Notebook on an antibody Fv against a Mucorales cupin-domain protein

The target was a cupin 2 conserved barrel domain-containing protein from Mucorales, and the binder was an antibody Fv, a paired VH and VL. The site posed a mixed problem. Prolines, leucine, isoleucine and tyrosine offered greasy and aromatic surface, while histidines, lysines and a group of acids (D120, D126, E128, E129) called for polar or charged partners close by. A binder had to fill the first kind of surface without setting its own acids against the second. Every pose and every binding effect below was a prediction computed from modelled structures, not a laboratory measurement.

Target: MISSTSSVSSSVSKATSTADQYTPIPHFPACLGGEWKNIIKTPYLKTTMKFRAGTSLPPHHFPTMSRITVLSGSMQIDDLQTSQAYILSQSEDCVIPALLVHEIQFLENVEFEFELNSKDMIIYWDFEER

Starting Fv: VH: EVQLVESGGGLVQPKGSLKLSCAASGFTFSAYYMNWVRQAPGKGLEWVARIKVKINNYVTYYADSVKDRFTISRDDSQSMLYLQMNNLKTEDTAMYYCVRPEFAYWGQGTSVTVSS VL: DIQMTQSPASLSASVGETVTITCRASGNIDNELAWFQQKQGKSPQLLVYNAQFLADGVPSRFSGSGSGTQYSLKINSLQPEDFGSYYCQHHFRLPFTFGGGTKLEIK

The two are predicted to dock like this:
Amino acid sequence: MISSTSSVSSSVSKATSTADQYTPIPHFPACLGGEWKNIIKTPYLKTTMKFRAGTSLPPHHFPTMSRITVLSGSMQIDDLQTSQAYILSQSEDCVIPALLVHEIQFLENVEFEFELNSKDMIIYWDFEER
Amino acid sequence: EVQLVESGGGLVQPKGSLKLSCAASGFTFSAYYMNWVRQAPGKGLEWVARIKVKINNYVTYYADSVKDRFTISRDDSQSMLYLQMNNLKTEDTAMYYCVRPEFAYWGQGTSVTVSS
Amino acid sequence: DIQMTQSPASLSASVGETVTITCRASGNIDNELAWFQQKQGKSPQLLVYNAQFLADGVPSRFSGSGSGTQYSLKINSLQPEDFGSYYCQHHFRLPFTFGGGTKLEIK
Repeated sequence: MISSTSSVSSSVSKATSTADQYTPIPHFPACLGGEWKNIIKTPYLKTTMKFRAGTSLPPHHFPTMSRITVLSGSMQIDDLQTSQAYILSQSEDCVIPALLVHEIQFLENVEFEFELNSKDMIIYWDFEER
Repeated sequence: EVQLVESGGGLVQPKGSLKLSCAASGFTFSAYYMNWVRQAPGKGLEWVARIKVKINNYVTYYADSVKDRFTISRDDSQSMLYLQMNNLKTEDTAMYYCVRPEFAYWGQGTSVTVSS
Repeated sequence: DIQMTQSPASLSASVGETVTITCRASGNIDNELAWFQQKQGKSPQLLVYNAQFLADGVPSRFSGSGSGTQYSLKINSLQPEDFGSYYCQHHFRLPFTFGGGTKLEIK
């Protein structure tokens, strides 16, 4: 079950990382186009991500809980287990439980904080691998 | 802390069978894909098998060298990973490692020797 | 299947030297490549993931680079604890094949 709250949670946008510029997210296939910056891994992963309007993330899940907080733009999270959709705009956030299969549509150019309850980015894609 | 402890290795004759176990702790085992990787004496590393999780219907994948002879399985209630090895060949002689993705956590390994 | 060609198979070097180990993939792997260190009698340990990112606790004298089909692990200012075997592995698609390994020995 995806839960969503409207809150400001971007207190670490200028974190201890010296990498202040966006670079491609290495854990995503390059064709998906996502970039990240300000990568913090202590105690758990927190980073700022951006994606371009009209792109999407195919079905996937994480082995641990994650949180998305939108900083600008908008995105839609489709819970593929309940067929519910959640649209997040600036300052809105949601918690995605572990093992929840979902996909994401980027409705506008979006910038968001991503938190994963793991030190490492571990993402499991739920589309055909070969 | 993540721990993976393999057991069940030993000496076995060709065409014999052996079942390896891996006890997992320090993480939510049922949420993670699991792998077996092996290393023949004095040789490099070879990925052997992968098993996904319940939401993926526990789908399994095998290296061609072990397909139809080895079966990977898991028991999420006991946090155990298994490798059933049948019709063993001398080429299966190796240290066998239990590995959590993305290959950051390795057990100590259990030794399998297939010899007449 | 994607094959990984690792070179050199063995390498002798002195403490303080800089060495480079390479892996070539038989097809594009989009930076889905890891490097491992294995000391004799021990399990492999992850050094680099996704071509360029250091695993936790790995000294900054290690660095990974590359793209497409060509990848490298560089070790600056070798220390006594760096001698051992090194392996690359791709995670682009199954099977997740390893390179043949590089044995790094003290000169």

Binder residues carry the prefix H: or L: and are numbered sequentially along each chain; target residues have no prefix. In the starting model, H:A31, H:Y32 and H:Y33 (CDR-H1) and H:I55 (CDR-H2) covered target P63, H61, L99 and Y124. H:N56 hydrogen-bonded to D126, and H:K52 formed a salt bridge with E129. On the light chain, L:Y49 lay against H27, L:N50 and L:F53 met P26, and L:D56 sat near D120, a like charge. Each candidate was compared with the template, the best design so far.

1. The first candidate carried H:Y33V, in CDR-H1. H:Y33 had pressed on target H61 and Y124, and its backbone had hydrogen-bonded to Y124. Predicted binding was strongly reduced, and the starting design stayed the template. The complex could no longer be modelled reliably, so no new contacts could be read. Valine is smaller and lacks the aromatic ring, which probably left the H61 and Y124 surface poorly filled.

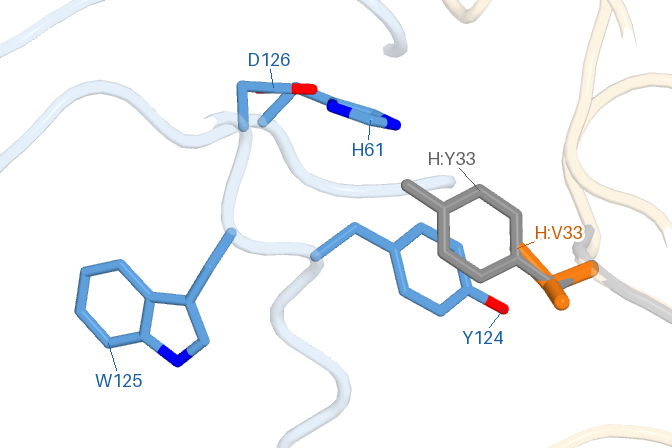
Close-up of H:Y33V laid onto the earlier design's pose, with the old side chain gray, the new one orange and target residues H61, Y124, W125 and D126 blue. These views use one predicted model apiece and draw its polar contacts as dashes; the description keeps to bonds found in a majority of the models.

2. Next came a double mutation in CDR-H1, H:A31I with H:Y32I. H:A31 had touched target P63 and L99, and H:Y32 had covered P63. The candidate ranked far lower in predicted binding, and the template was kept. Again the model gave no dependable placement. One possible reason is that isoleucine supplied bulk at 31 but no aromatic ring at 32; the pair was not separated.

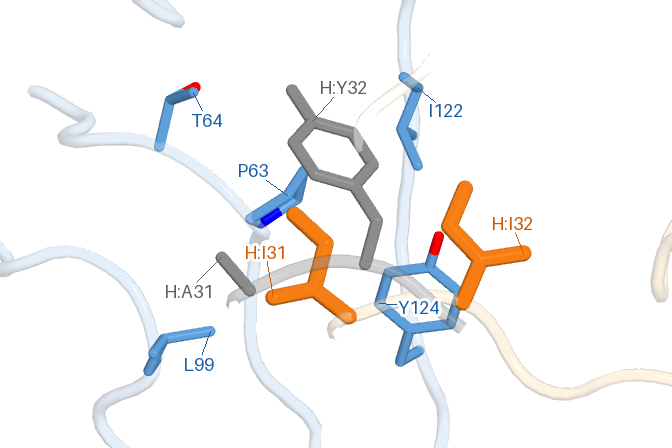
Close-up of H:A31I and H:Y32I with target residues P63, T64, L99, I122 and Y124.

3. This candidate paired H:Y33A with L:L94R in CDR-L3. H:Y33 made the H61 and Y124 contacts already described, whereas L:L94 only grazed target E129 and R130. Predicted binding fell a long way, and neither mutation was carried forward. The pose was too uncertain to show what either new residue did. Alanine removes nearly all of the tyrosine side chain, a likely contributor, though the arginine's share is unknown.

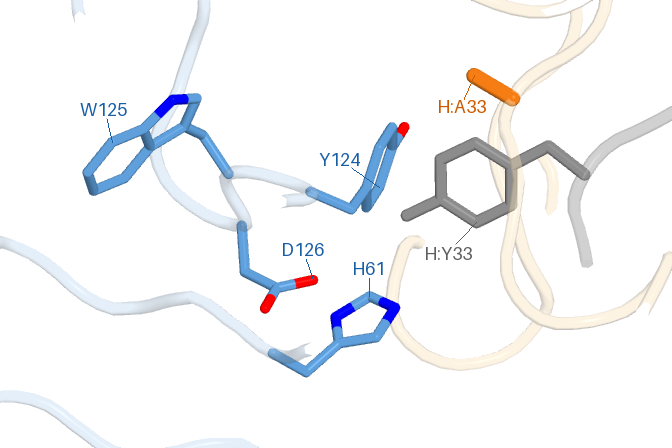
Close-up of H:Y33A with target residues H61, Y124, W125 and D126.

4. Two light-chain mutations followed, L:Y49E in the framework and L:F96Y in CDR-L3. L:Y49 had rested on target H27; L:F96 had no lasting target contact. Predicted binding was improved, and the candidate became the template. The pose shifted: L:E49 now only skimmed H27, L:Y96 still touched nothing steadily, and L:E32 gained a hydrogen bond to H27. An acidic, polar setting may suit this histidine better, but the two mutations were not tested apart.

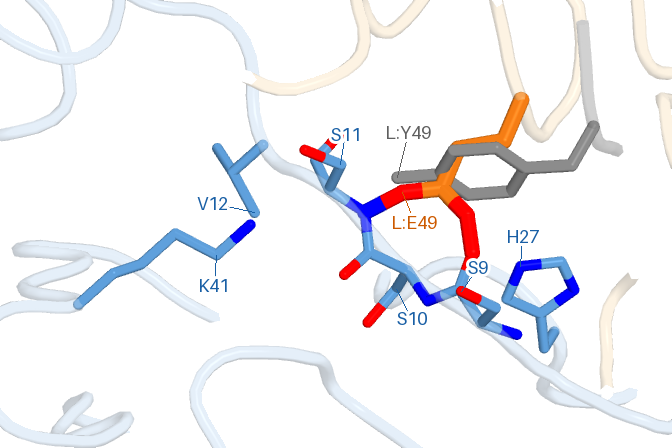
Close-up of L:Y49E with target residues S9, S10, S11, V12, H27 and K41.

5. On the new template, H:Y32H was combined with L:H91S. H:Y32 had covered target P63, and L:H91 had no steady contact. The candidate ranked lower, a plain drop in predicted binding, and the template did not change. H:H32 kept P63, added I122 and hydrogen-bonded to Y124, yet the pose moved and the backbone hydrogen bond from H:Y33 to Y124 disappeared. That loss may have outweighed the gains; L:S91 still touched nothing steadily.

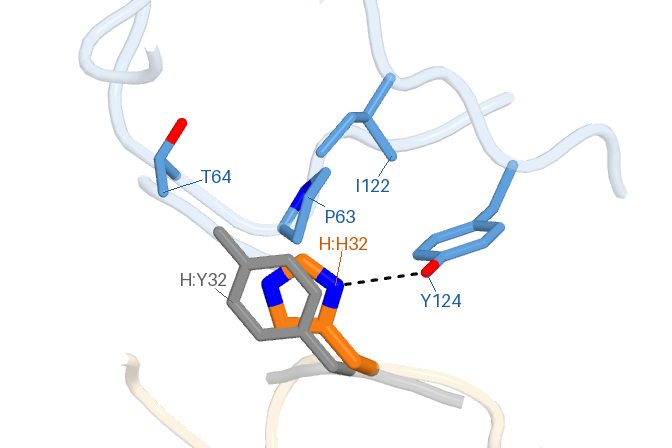
Close-up of H:Y32H with target residues P63, T64, I122 and Y124.

6. The next pair was H:V53I in CDR-H2 and H:E102L in CDR-H3. H:V53 had lightly brushed target H61 and L99, and H:E102 had no settled contact. Predicted binding was essentially unchanged, so the template was retained. H:I53 behaved like the valine. H:L102 reached H27 and H:Y105 gained a hydrogen bond to D120, while L:N50 lost one to H27. Gains and losses may simply have cancelled.

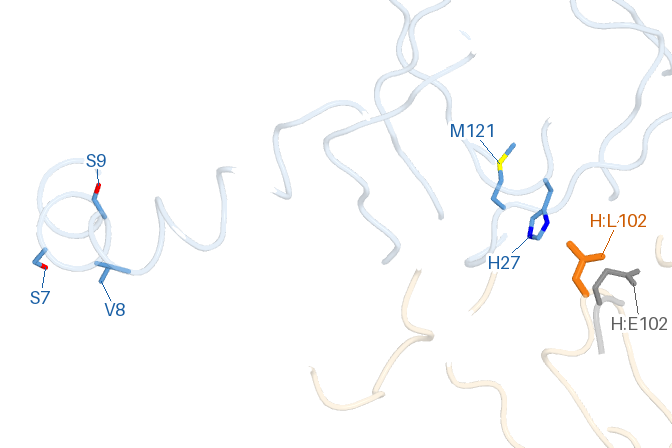
Close-up of H:E102L with target residues S7, V8, S9, H27 and M121.

7. Position 102 was revisited with H:E102D alone. The glutamate still had no steady target contact in the template. Even so, predicted binding was strongly reduced, and the glutamate was kept. The model no longer settled on a trustworthy arrangement. Aspartate has the same charge on a shorter side chain, and the contacts do not explain why that should matter so much.

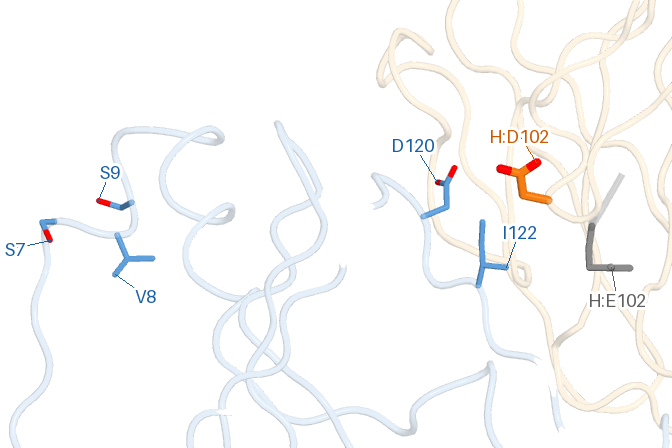
Close-up of H:E102D with target residues S7, V8, S9, D120 and I122.

8. Here H:Y32L was tested on its own, replacing the tyrosine that lay over target P63. The candidate ranked far lower in predicted binding and was set aside. H:L32 still touched P63 and also met Y124, but the pose shifted. Leucine is greasy without being aromatic, so the missing ring may have been part of the problem; the contact changes alone do not account for so large a drop.

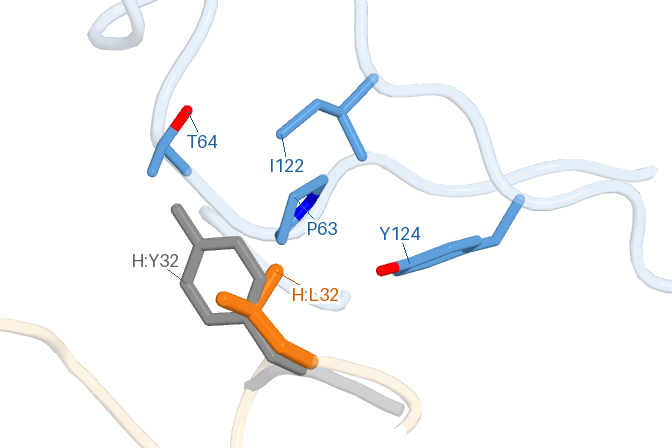
Close-up of H:Y32L with target residues P63, T64, I122 and Y124.

9. H:N56P altered CDR-H2, where H:N56 had hydrogen-bonded to target D126. Predicted binding dropped severely, and the template stood. H:P56 held no steady contact. With the pose shifted, H:I55 came away from H61 and L99 and L:E32 lost its bond to H27, though H:R50 gained a salt bridge with E129. Proline's side chain cannot hydrogen-bond, so D126 was probably left without its partner.

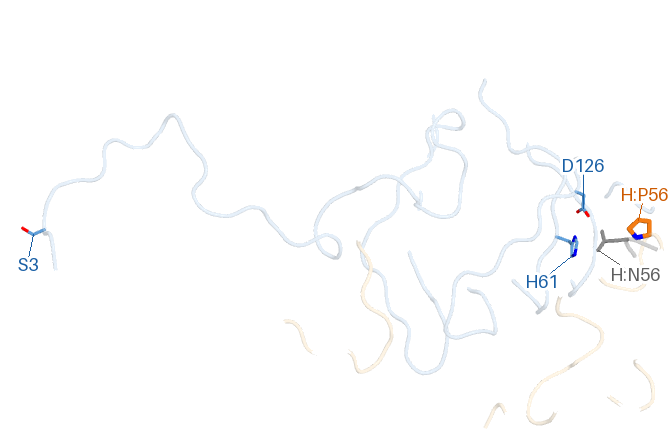
Close-up of H:N56P with target residues S3, H61 and D126.

10. H:Y32L returned, this time with H:N56E. The old residues were the tyrosine on target P63 and the asparagine bonded to D126. Predicted binding was again far weaker, and nothing was carried forward. No reliable pose emerged. Glutamate would place a negative charge near the acid D126, a plausible handicap, but H:Y32L had already ranked far lower alone, so the glutamate's own effect stayed hidden.

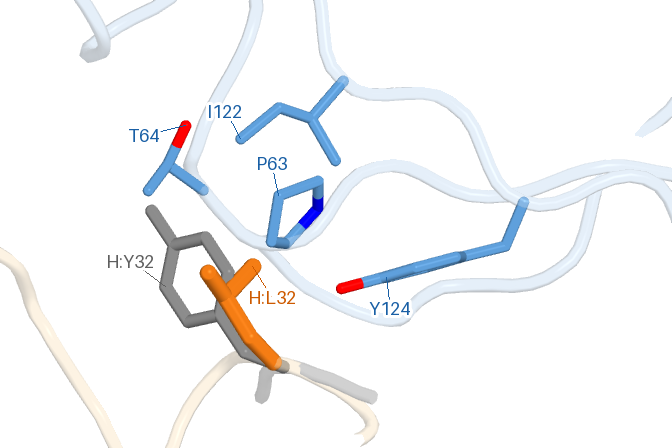
Close-up of H:Y32L with target residues P63, T64, I122 and Y124.

11. Two CDR-H2 mutations came together, H:R50A and H:I55M. H:R50 had no steady target contact; H:I55 lay against H61 and L99. The candidate ranked far lower in predicted binding, leaving the template in place. H:M55 kept both neighbors and H:Y32 gained I122, but the pose shifted, and the hydrogen bonds from H:N56 to D126 and from L:E32 to H27 were gone. Losing those polar links may have contributed; which mutation was responsible cannot be told.

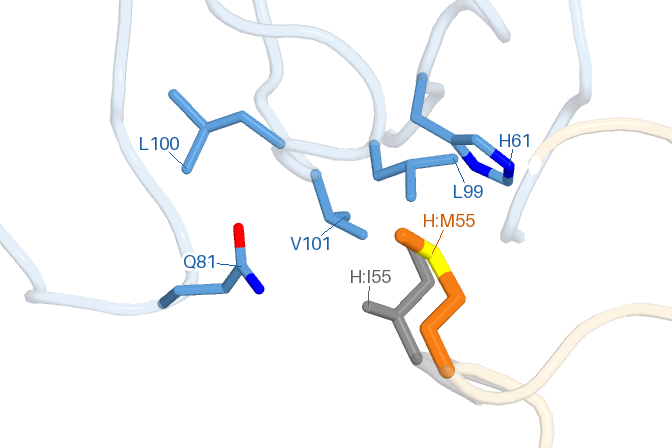
Close-up of H:I55M with target residues H61, Q81, L99, L100 and V101.

12. H:Y33V was tried again on the newer template, now with L:Y96V. H:Y33 still covered target H61 and Y124 and made its backbone hydrogen bond to Y124, while L:Y96 had no steady contact. Predicted binding was greatly reduced, and both tyrosines stayed. The placement was once more unreliable. The result agrees with the earlier valine at 33, again suggesting that an aromatic side chain is needed there.

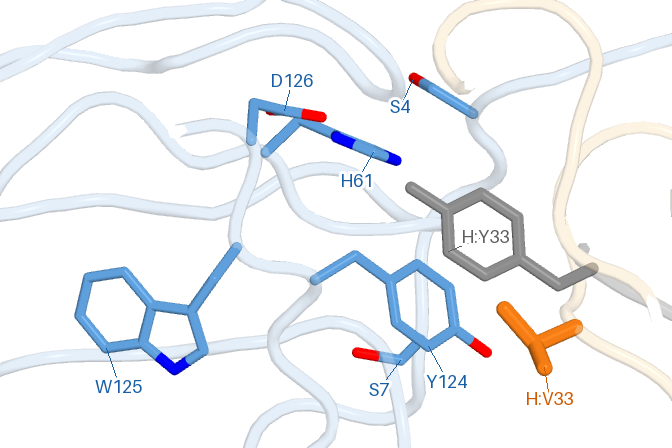
Close-up of H:Y33V with target residues S4, S7, H61, Y124, W125 and D126.

13. This candidate joined H:N56R in CDR-H2 to H:A104Y in CDR-H3. H:N56 had hydrogen-bonded to target D126, and H:A104 had no steady contact. Predicted binding was improved, making this the new template. H:R56 formed a salt bridge with D126 and both packed against and hydrogen-bonded to H61, while H:Y104 settled on D120. The pose moved and L:E32 lost its bond to H27. Opposite charges at 56 and D126 offer a likely reason, although H:Y104 may share the credit.

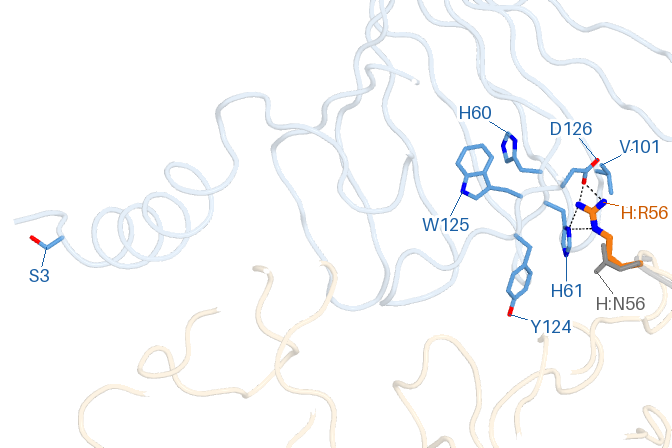
Close-up of H:N56R with target residues S3, H60, H61, V101, Y124, W125 and D126.

14. H:R100G was a single mutation in CDR-H3, where H:R100 had only skimmed target I122. The candidate ranked higher in predicted binding and became the template. H:G100 made no steady contact itself, but H:Y104 now covered I122 and H:R56 hydrogen-bonded to the backbone of Y124; H:A31 lost L99. Removing a large, charged side chain beside a greasy residue probably gave the tyrosine room.

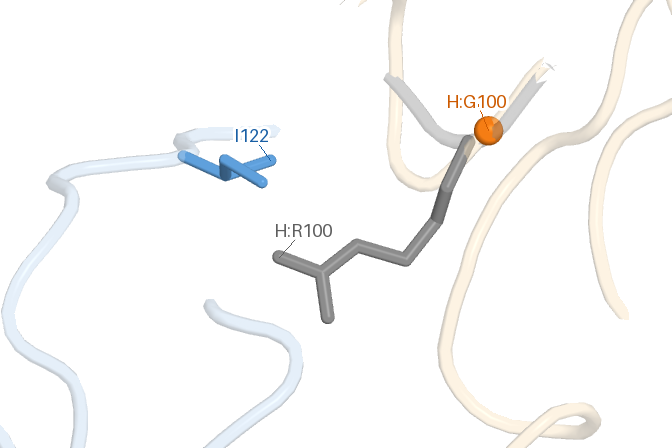
Close-up of H:R100G with target residue I122.

15. L:D56F changed CDR-L2, where L:D56 now formed a salt bridge with target K119. Predicted binding was reduced, and the aspartate was retained. H:F56 is not meant here: the new L:F56 had no steady contact. The pose shifted, H:R56 lost its hydrogen bonds to H61 and the Y124 backbone, and L:F53 left P26, while L:E32 regained H27. Phenylalanine cannot replace the aspartate's charge opposite lysine, the likeliest reason.

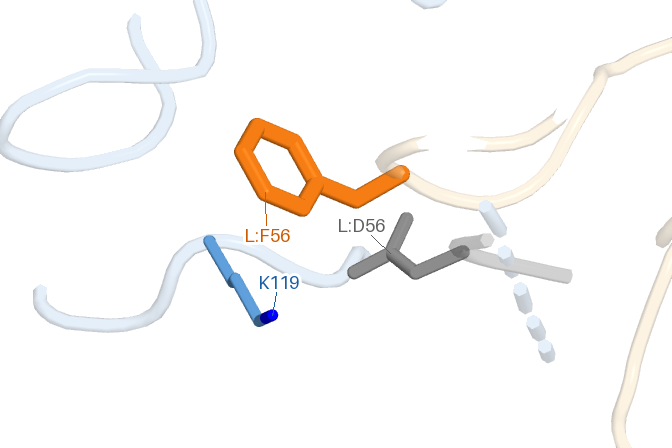
Close-up of L:D56F with target residue K119.

16. The last candidate combined H:Y33T with H:R56Y. H:Y33 held its usual H61 and Y124 contacts; H:R56 touched target H61, V101 and D126, with a salt bridge to D126 and hydrogen bonds to H61 and the Y124 backbone. Predicted binding was strongly reduced, and the template survived. H:T33 hydrogen-bonded to D126, and H:Y56 moved onto E128. Elsewhere H:E102 lost I122 and Y124, though H:R50 gained a salt bridge with E129. Uncharged tyrosine could not keep the salt bridge to D126, a probable part of the loss.

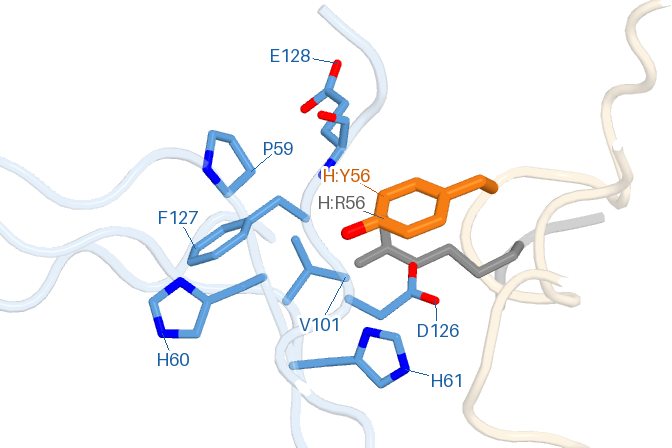
Close-up of H:R56Y with target residues P59, H60, H61, V101, D126, F127 and E128.

The overall best was therefore the template set by H:R100G, which also carried L:Y49E, L:F96Y, H:N56R and H:A104Y. It ranked far higher in predicted binding than the starting design.

Final Fv: VH: EVQLVESGGGLVQPKGSLKLSCAASGFTFSAYYMNWVRQAPGKGLEWVARIKVKIRNYVTYYADSVKDRFTISRDDSQSMLYLQMNNLKTEDTAMYYCVGPEFYYWGQGTSVTVSS VL: DIQMTQSPASLSASVGETVTITCRASGNIDNELAWFQQKQGKSPQLLVENAQFLADGVPSRFSGSGSGTQYSLKINSLQPEDFGSYYCQHHFRLPYTFGGGTKLEIK

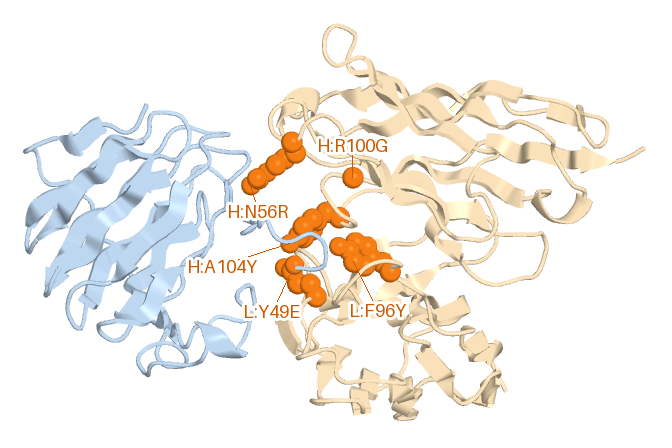
The whole final complex, with the target pale blue, the binder pale orange and the side chains that differ from the start shown as orange spheres.

What this target wanted, as far as the predictions go, was an aromatic and greasy heavy-chain surface edged with well-placed charge. They favor tyrosine at H:33, against H61 and Y124: valine, alanine and threonine all ranked far lower, though only valine was tested alone. They also favor tyrosine at H:32, over P63 and I122. Leucine failed there alone, and histidine fell less far but came with another mutation. At H:55, isoleucine covered H61 and L99; methionine was tried only beside H:R50A, so the case against it is weak.

At H:56, a positive, hydrogen-bonding side chain looks best facing D126. Proline did badly alone, and glutamate and tyrosine did badly in company, while arginine's gain arrived with H:Y104. That tyrosine met D120 and I122 in the final model, and glycine at H:100 is favored over arginine. Glutamate at H:102 is the safer choice: in the final model it touched I122 and hydrogen-bonded to Y124, and aspartate was strongly disfavored. Leucine made little difference there, but only alongside H:V53I and before H:102 had these contacts.

On the light chain, an acid at L:56 is favored opposite K119. L:E49 remains less certain, because it came with L:F96Y and ended near D120, a like charge. The predictions advise against trimming the CDR-H1 tyrosines, losing the polar partner of D126, or giving up the charge that faces K119.